Designing a minibinder against 8-oxo-dGTP diphosphatase

The target is 8-oxo-dGTP diphosphatase, an enzyme that breaks down an oxidized nucleotide before it can enter DNA.

Target sequence: MVVVAGALLDEHGRVLIAARPPGKHMAGRWEFPGGKIADGESPEAALRRELREELGVEIQHCRFEMSLVHAYPDREVELLFHVIEAWIGTPESREGQALRWVPIAALGDEDILEADLPFIRTLQRHVGSAR

The site spans strand residues V2, F64 to S67, V69, E76, E78 and L80, a loop and helix running from I37 to A45, and helix residues R125 and H126.

The binder is a helical protein of 94 residues that starts as: RSLAEEFFRKGLPARERLRLARRLFEKHGLSLEEFLAAEERDSDEAWRIAQELARRVLSPGGEEPDPEEVSSLAARIYGRALQAYREVMEELAQ

Structure prediction before any mutation:
Amino acid sequence: MVVVAGALLDEHGRVLIAARPPGKHMAGRWEFPGGKIADGESPEAALRRELREELGVEIQHCRFEMSLVHAYPDREVELLFHVIEAWIGTPESREGQALRWVPIAALGDEDILEADLPFIRTLQRHVGSAR
Amino acid sequence: RSLAEEFFRKGLPARERLRLARRLFEKHGLSLEEFLAAEERDSDEAWRIAQELARRVLSPGGEEPDPEEVSSLAARIYGRALQAYREVMEELAQ
């Protein structure tokens, strides 16, 4: 299974995280928005579709940042993480998820899904070097 | 062990992973360099190259593979090749 996820990065160095909706695995924990790749779409096309559906935003500029494989008890998930630096629209909760803007340096204080932790470390490393 | 399995092994240095990616593309008549250049122009171009490599890996005899398997393998190739490239470039920049 292949999943795309993205960090909307604002001009203040904050990223948007979402709490898992009810009825999903690990409900109530925070994650970066995204979803499964479907119907032969590219990773970028999947991310555009998912963020439109979940947040009502249209991606204008994003880039691939990293990938990893995370093993769950019943399957392996290939996660493709992106950074989104420009979008149209104001993010809003379209699927009942809670939304929160968090400074990258403070992401370690949030109850983030274990699968997303390596991406947090990468973001923190790159922001720390942005002098 | 197949070249694809070697490419997906854990714990390899980035330079070795990138070398294996190049060999995997070349074995199937494709170019890692064109894939990387395509990503800089338009991620959809790079994606189509990854899909083609996945098809050739899954069906060396030309039989059309399961589309879900193609997409899954293509996404792994796409992510792993770009990750290896990024890590090598970071190493060279230090």

All structures and outcomes here are computed predictions, and none is an experimental measurement. Each trial mutates the best binder so far, called the incumbent, and is compared with it.

What happens when Y78F and G79I are made together in the binder's fifth helix? Predicted affinity decreases sharply, and the starting design stays. Binder Y78 rests against target P43 and F64, and the backbone of G79 hydrogen-bonds to target S67. The variant has no reliable placement on the target, and this trial cannot separate the lost hydroxyl from the added bulk.

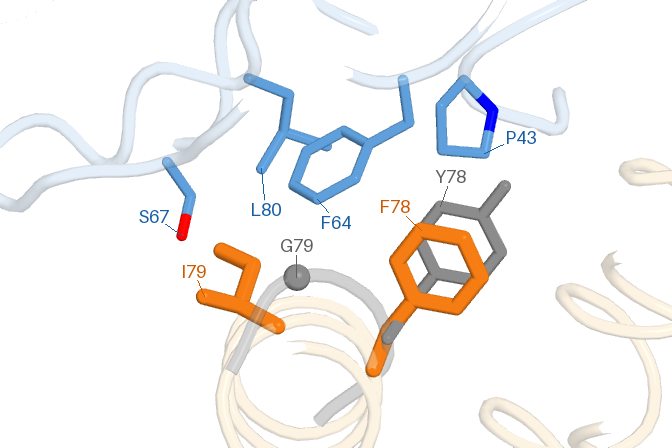
Binder mutations Y78F and G79I are shown with target P43, F64, S67 and L80, with old side chains gray, new ones orange and target residues blue. Throughout, dashed lines are the polar contacts of just the one model drawn; some don't hold up in repeat predictions, and the text doesn't count them.

How does G79L fare alone? It is expected to hurt badly and is dropped. Glycine's backbone bond to target S67 again gives way to an uncertain binding mode. Glycine probably lets the helix approach the strand too closely for a large side chain to fit.

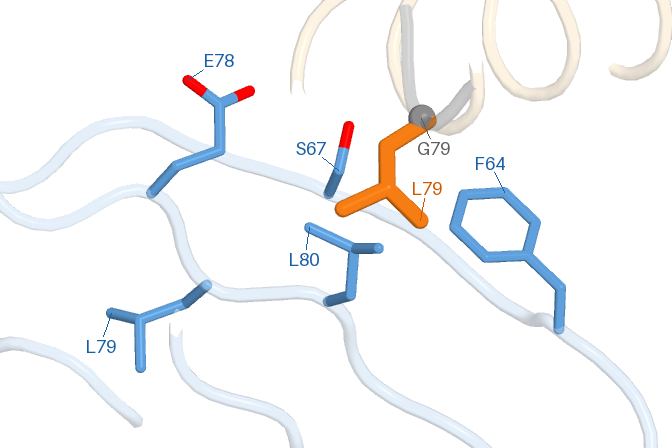
G79L is laid onto the earlier design's pose beside target F64, S67, E78, L79 and L80.

What does R86Q do, farther along that helix? Predicted affinity holds about level, so arginine stays. Binder R86 lies against target F64 and hydrogen-bonds to its backbone, whereas glutamine only grazes target F64 and E65. Binder G79 also loses its bond to target S67. The contacts do not explain why these losses cost so little.

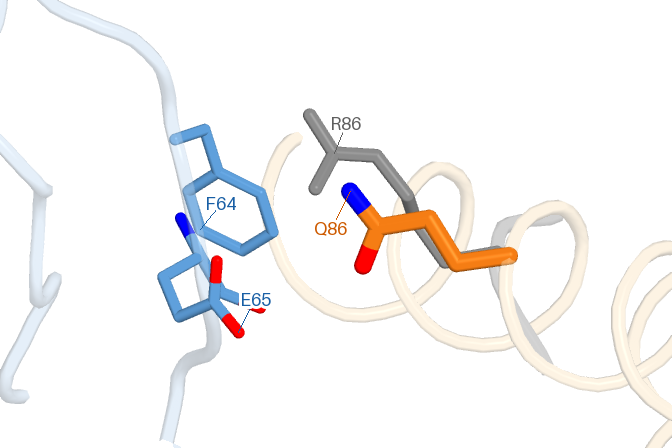
R86Q is shown with target F64 and E65.

How does G79S compare? It is inferior by the score, and glycine remains. Serine hydrogen-bonds to target S67 and touches target F64, but the salt bridge from binder R76 to target E78 disappears. Even a small side chain here may disturb how the helix sits.

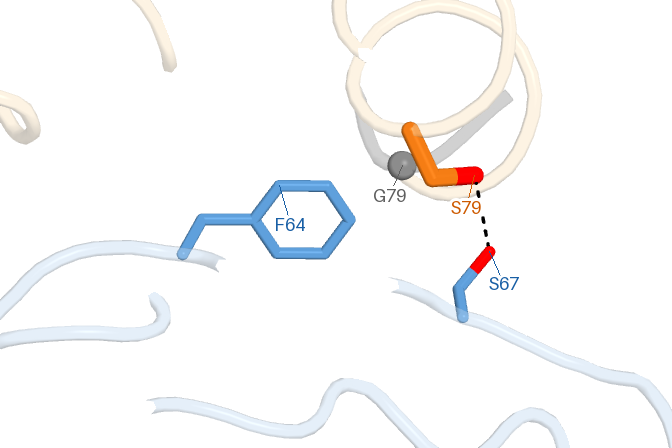
G79S appears beside target F64 and S67.

What follows from A75M, one turn earlier? It is predicted to destabilize the complex greatly and is discarded. Binder A75 nestles against target V2, while the methionine variant cannot be placed with confidence. The space probably suits only a short side chain.

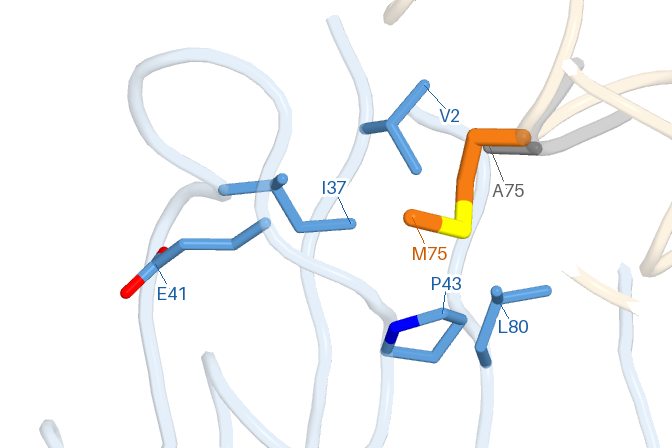
A75M is shown among target V2, I37, E41, P43 and L80.

What about E90D, near the end of the fifth helix? Predicted affinity increases greatly, and this variant becomes the incumbent. Glutamate only brushes target H126, and the shorter aspartate has no lasting contact, but the binder shifts. Its A75 meets target E78, and its R76 reaches target V69 and forms a salt bridge with target E76, while its G79 loses the bond to target S67. The gain may come from this repositioning.

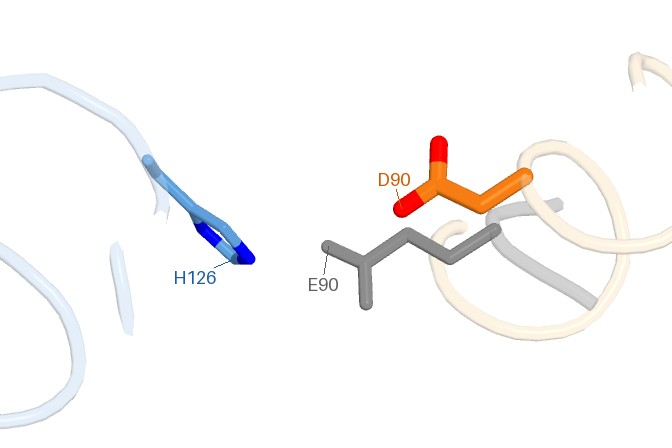
E90D is shown with target H126.

How does L82M, in the same helix, affect the design? It is expected to reduce affinity, so leucine stays. Both side chains lie against target F64, but the contacts just gained by binder A75 and R76 vanish. Binder K10 pairs with target E76 and binder G79 regains target S67, while binder E68 nears the like-charged target D39. Flexible methionine may seat the helix differently from branched leucine.

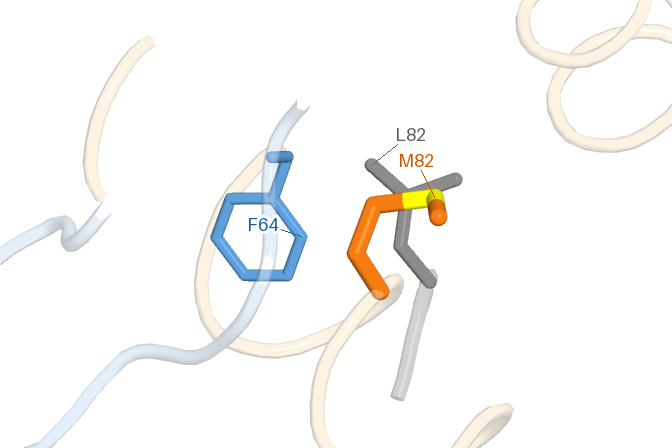
L82M appears beside target F64.

What comes of pairing S72K with R76H in the fifth helix? The pair is far inferior by the score and is set aside. Binder S72 hydrogen-bonds to target E78, while lysine merely skims target V2. Binder R76 forms salt bridges with target E76 and E78, whereas histidine touches target V2 and hydrogen-bonds to target E78. New contacts elsewhere do not compensate. Losing arginine's charge beside two acids is a plausible cause, though neither mutation is tested alone.

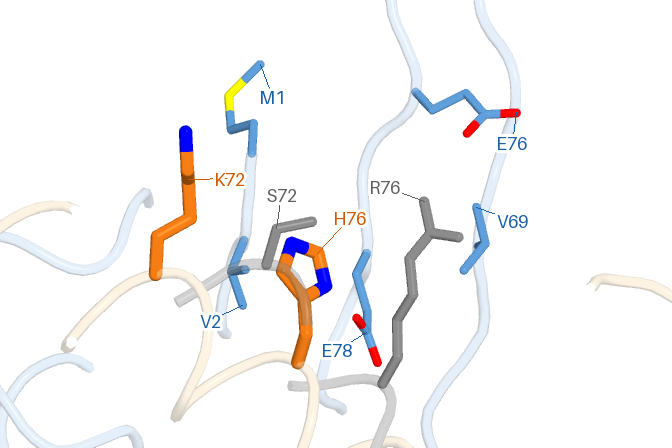
S72K and R76H are shown with target M1, V2, V69, E76 and E78.

What does D44E do in the binder's fourth helix? It is predicted to stabilize the complex and is carried forward. Both acids hydrogen-bond to target S42, although the longer one approaches the target's own negatively charged E44. Binder K10 gains a salt bridge to target E76, binder W47 meets target E41, and binder S71 bonds to the backbone of target G40, while binder A75 and R76 give up some contacts. The extra reach may allow a better overall fit.

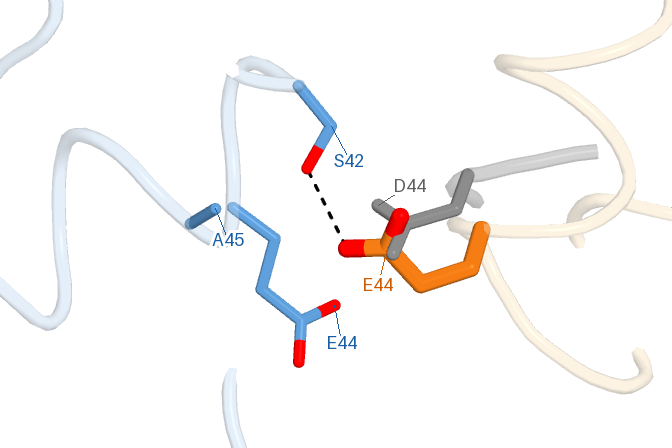
D44E is shown with target S42, E44 and A45.

How does E39I, in the third helix, turn out? It is expected to hurt, and the incumbent stands. Glutamate makes only glancing contact with target F64, and isoleucine finds no consistent partner. Binder Y78 also loses touch with target L80. A hydrophobic side chain may have nothing to cover from here.

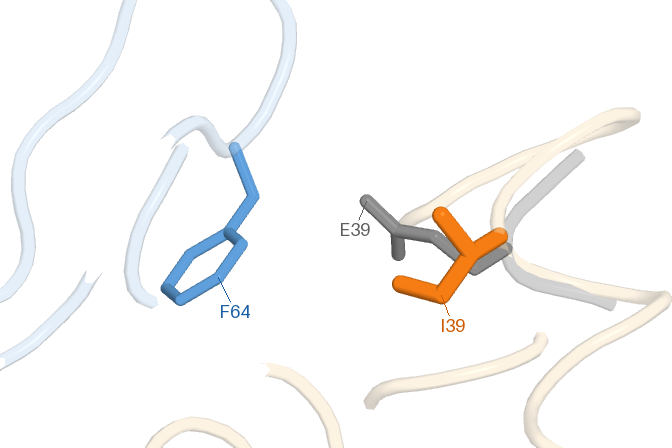
E39I appears with target F64.

What is the effect of E44S in the binder? Predicted affinity decreases steeply, so glutamate stays. The hydrogen bond to target S42 goes without replacement, and binder Y78 parts from target L80. Serine is probably too short to make the bond that both acids provide.

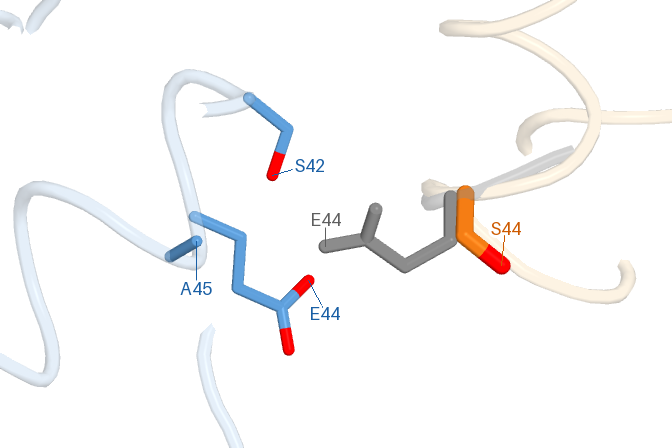
Binder E44S is shown with target S42, E44 and A45.

What happens when L82M is combined with Q83M? The pair is expected to reduce affinity greatly and is not kept. Binder position 82 still meets target F64. Methionine at 83 retains glutamine's contact with target M66 but cannot donate its hydrogen bond to the backbone of target S67. The contacts that binder K10, W47 and S71 gained with D44E also go. The missing backbone bond may matter, but L82M alone was unfavorable in an earlier incumbent.

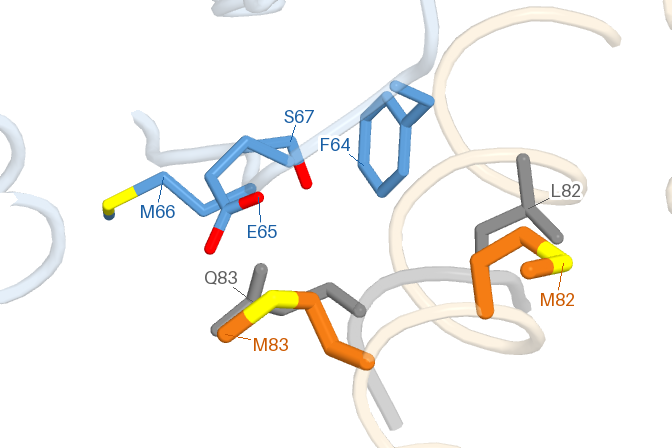
L82M and Q83M are shown along target F64, E65, M66 and S67.

What does the reversal D90E do now? Predicted affinity is essentially unchanged, and aspartate stays. In this incumbent, either acid forms a salt bridge with target R125 and a hydrogen bond with target H126. Binder R86 trades links to target E65 and H126 for contact with target F64, and binder S71 releases target G40. Aspartate's earlier advantage seems to depend on the surrounding sequence and pose.

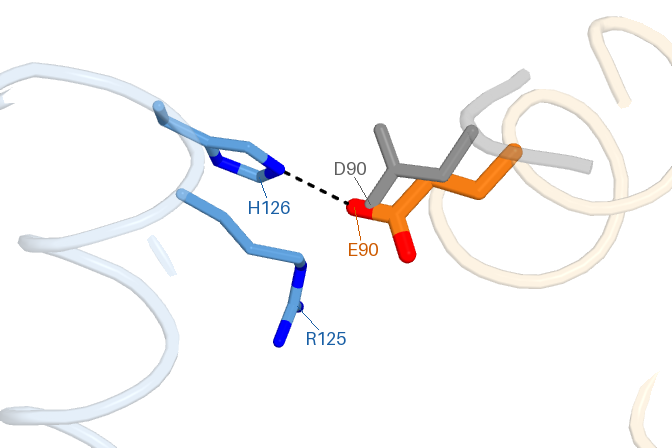
D90E appears beside target R125 and H126.

How do W47F, in the fourth helix, and Q83T, in the fifth, fare together? They are expected to enhance affinity, and both join the incumbent. Phenylalanine keeps tryptophan's contacts with target S42 and P43 but not E41. Threonine gives up packing against target M66 and S67, yet keeps the bond to the S67 backbone and adds one to its side chain. Binder R86 settles against target F64 and loses its salt bridge to target E65, while binder S71 and Y78 part from target G40 and L80, respectively. Threonine's hydroxyl may contribute, but neither mutation can be credited alone.

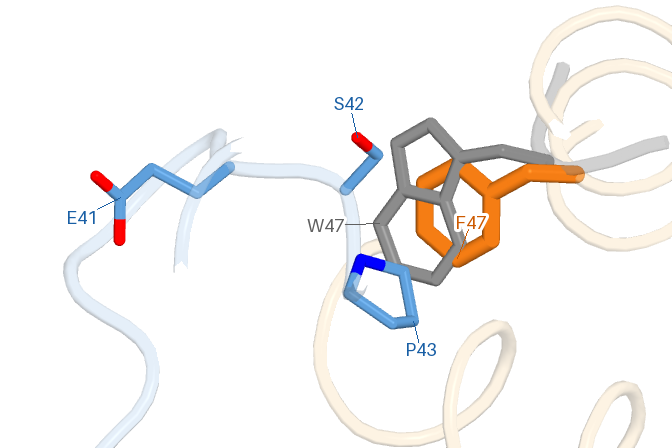
W47F is shown with target E41, S42 and P43.

How does T83N compare? It is predicted to destabilize the complex, so threonine remains. Asparagine still bonds to the backbone of target S67, but plain contact replaces the bond to the serine side chain. This suggests that the pairing of hydroxyls is useful.

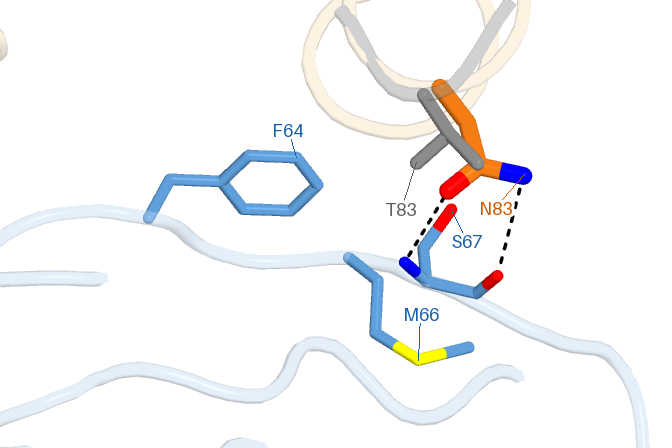
T83N is shown with target F64, M66 and S67.

What results from S43G in the fourth helix? It is about equal by the score, and serine is kept. Serine scarcely reaches target E44, and glycine makes no persistent contact. Binder D42 nears that same acid and binder Y78 leaves target P43, apparently at little cost.

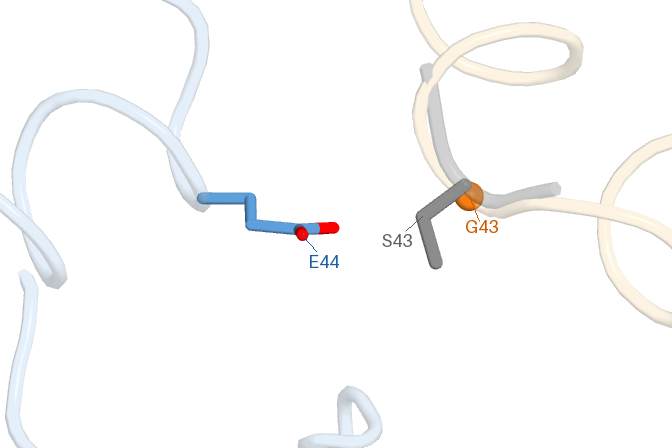
S43G appears with target E44.

The best design overall carries D44E, W47F, Q83T and E90D, and is far superior to the start by the score, with a confidently predicted interface.

Final sequence: RSLAEEFFRKGLPARERLRLARRLFEKHGLSLEEFLAAEERDSEEAFRIAQELARRVLSPGGEEPDPEEVSSLAARIYGRALTAYREVMDELAQ

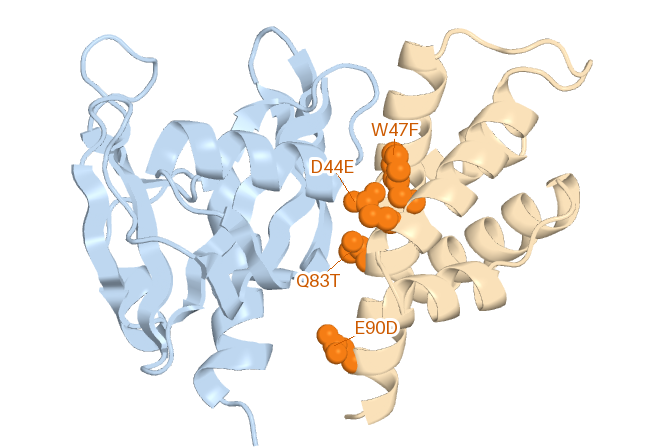
The whole final complex shows the target in pale blue and the binder in pale orange, with side chains that differ from the start as orange spheres.

The predictions favor a binder whose fifth helix lies close along the target's strands, with glycine at 79 and a small residue such as alanine at 75. Binder Y78, L82 and R86 gather around target F64, with leucine preferred over methionine at 82 and glutamine tolerated at 86. Position 83 does best with a side chain that hydrogen-bonds to both the backbone and hydroxyl of target S67, as threonine does. Positive charges at binder K10, R76 and R80 complement target E76 and E78.

On the fourth helix, the predictions favor glutamate at 44 to reach target S42 and an aromatic ring at 47 against target P43. Binder position 90, near target H126, accepts either acid in the later design tested. The changes to avoid are any of the tested side chains at 79, bulk at 75, serine at 44, isoleucine at 39, asparagine at 83, methionine at 82 with or without methionine at 83, and S72K combined with R76H.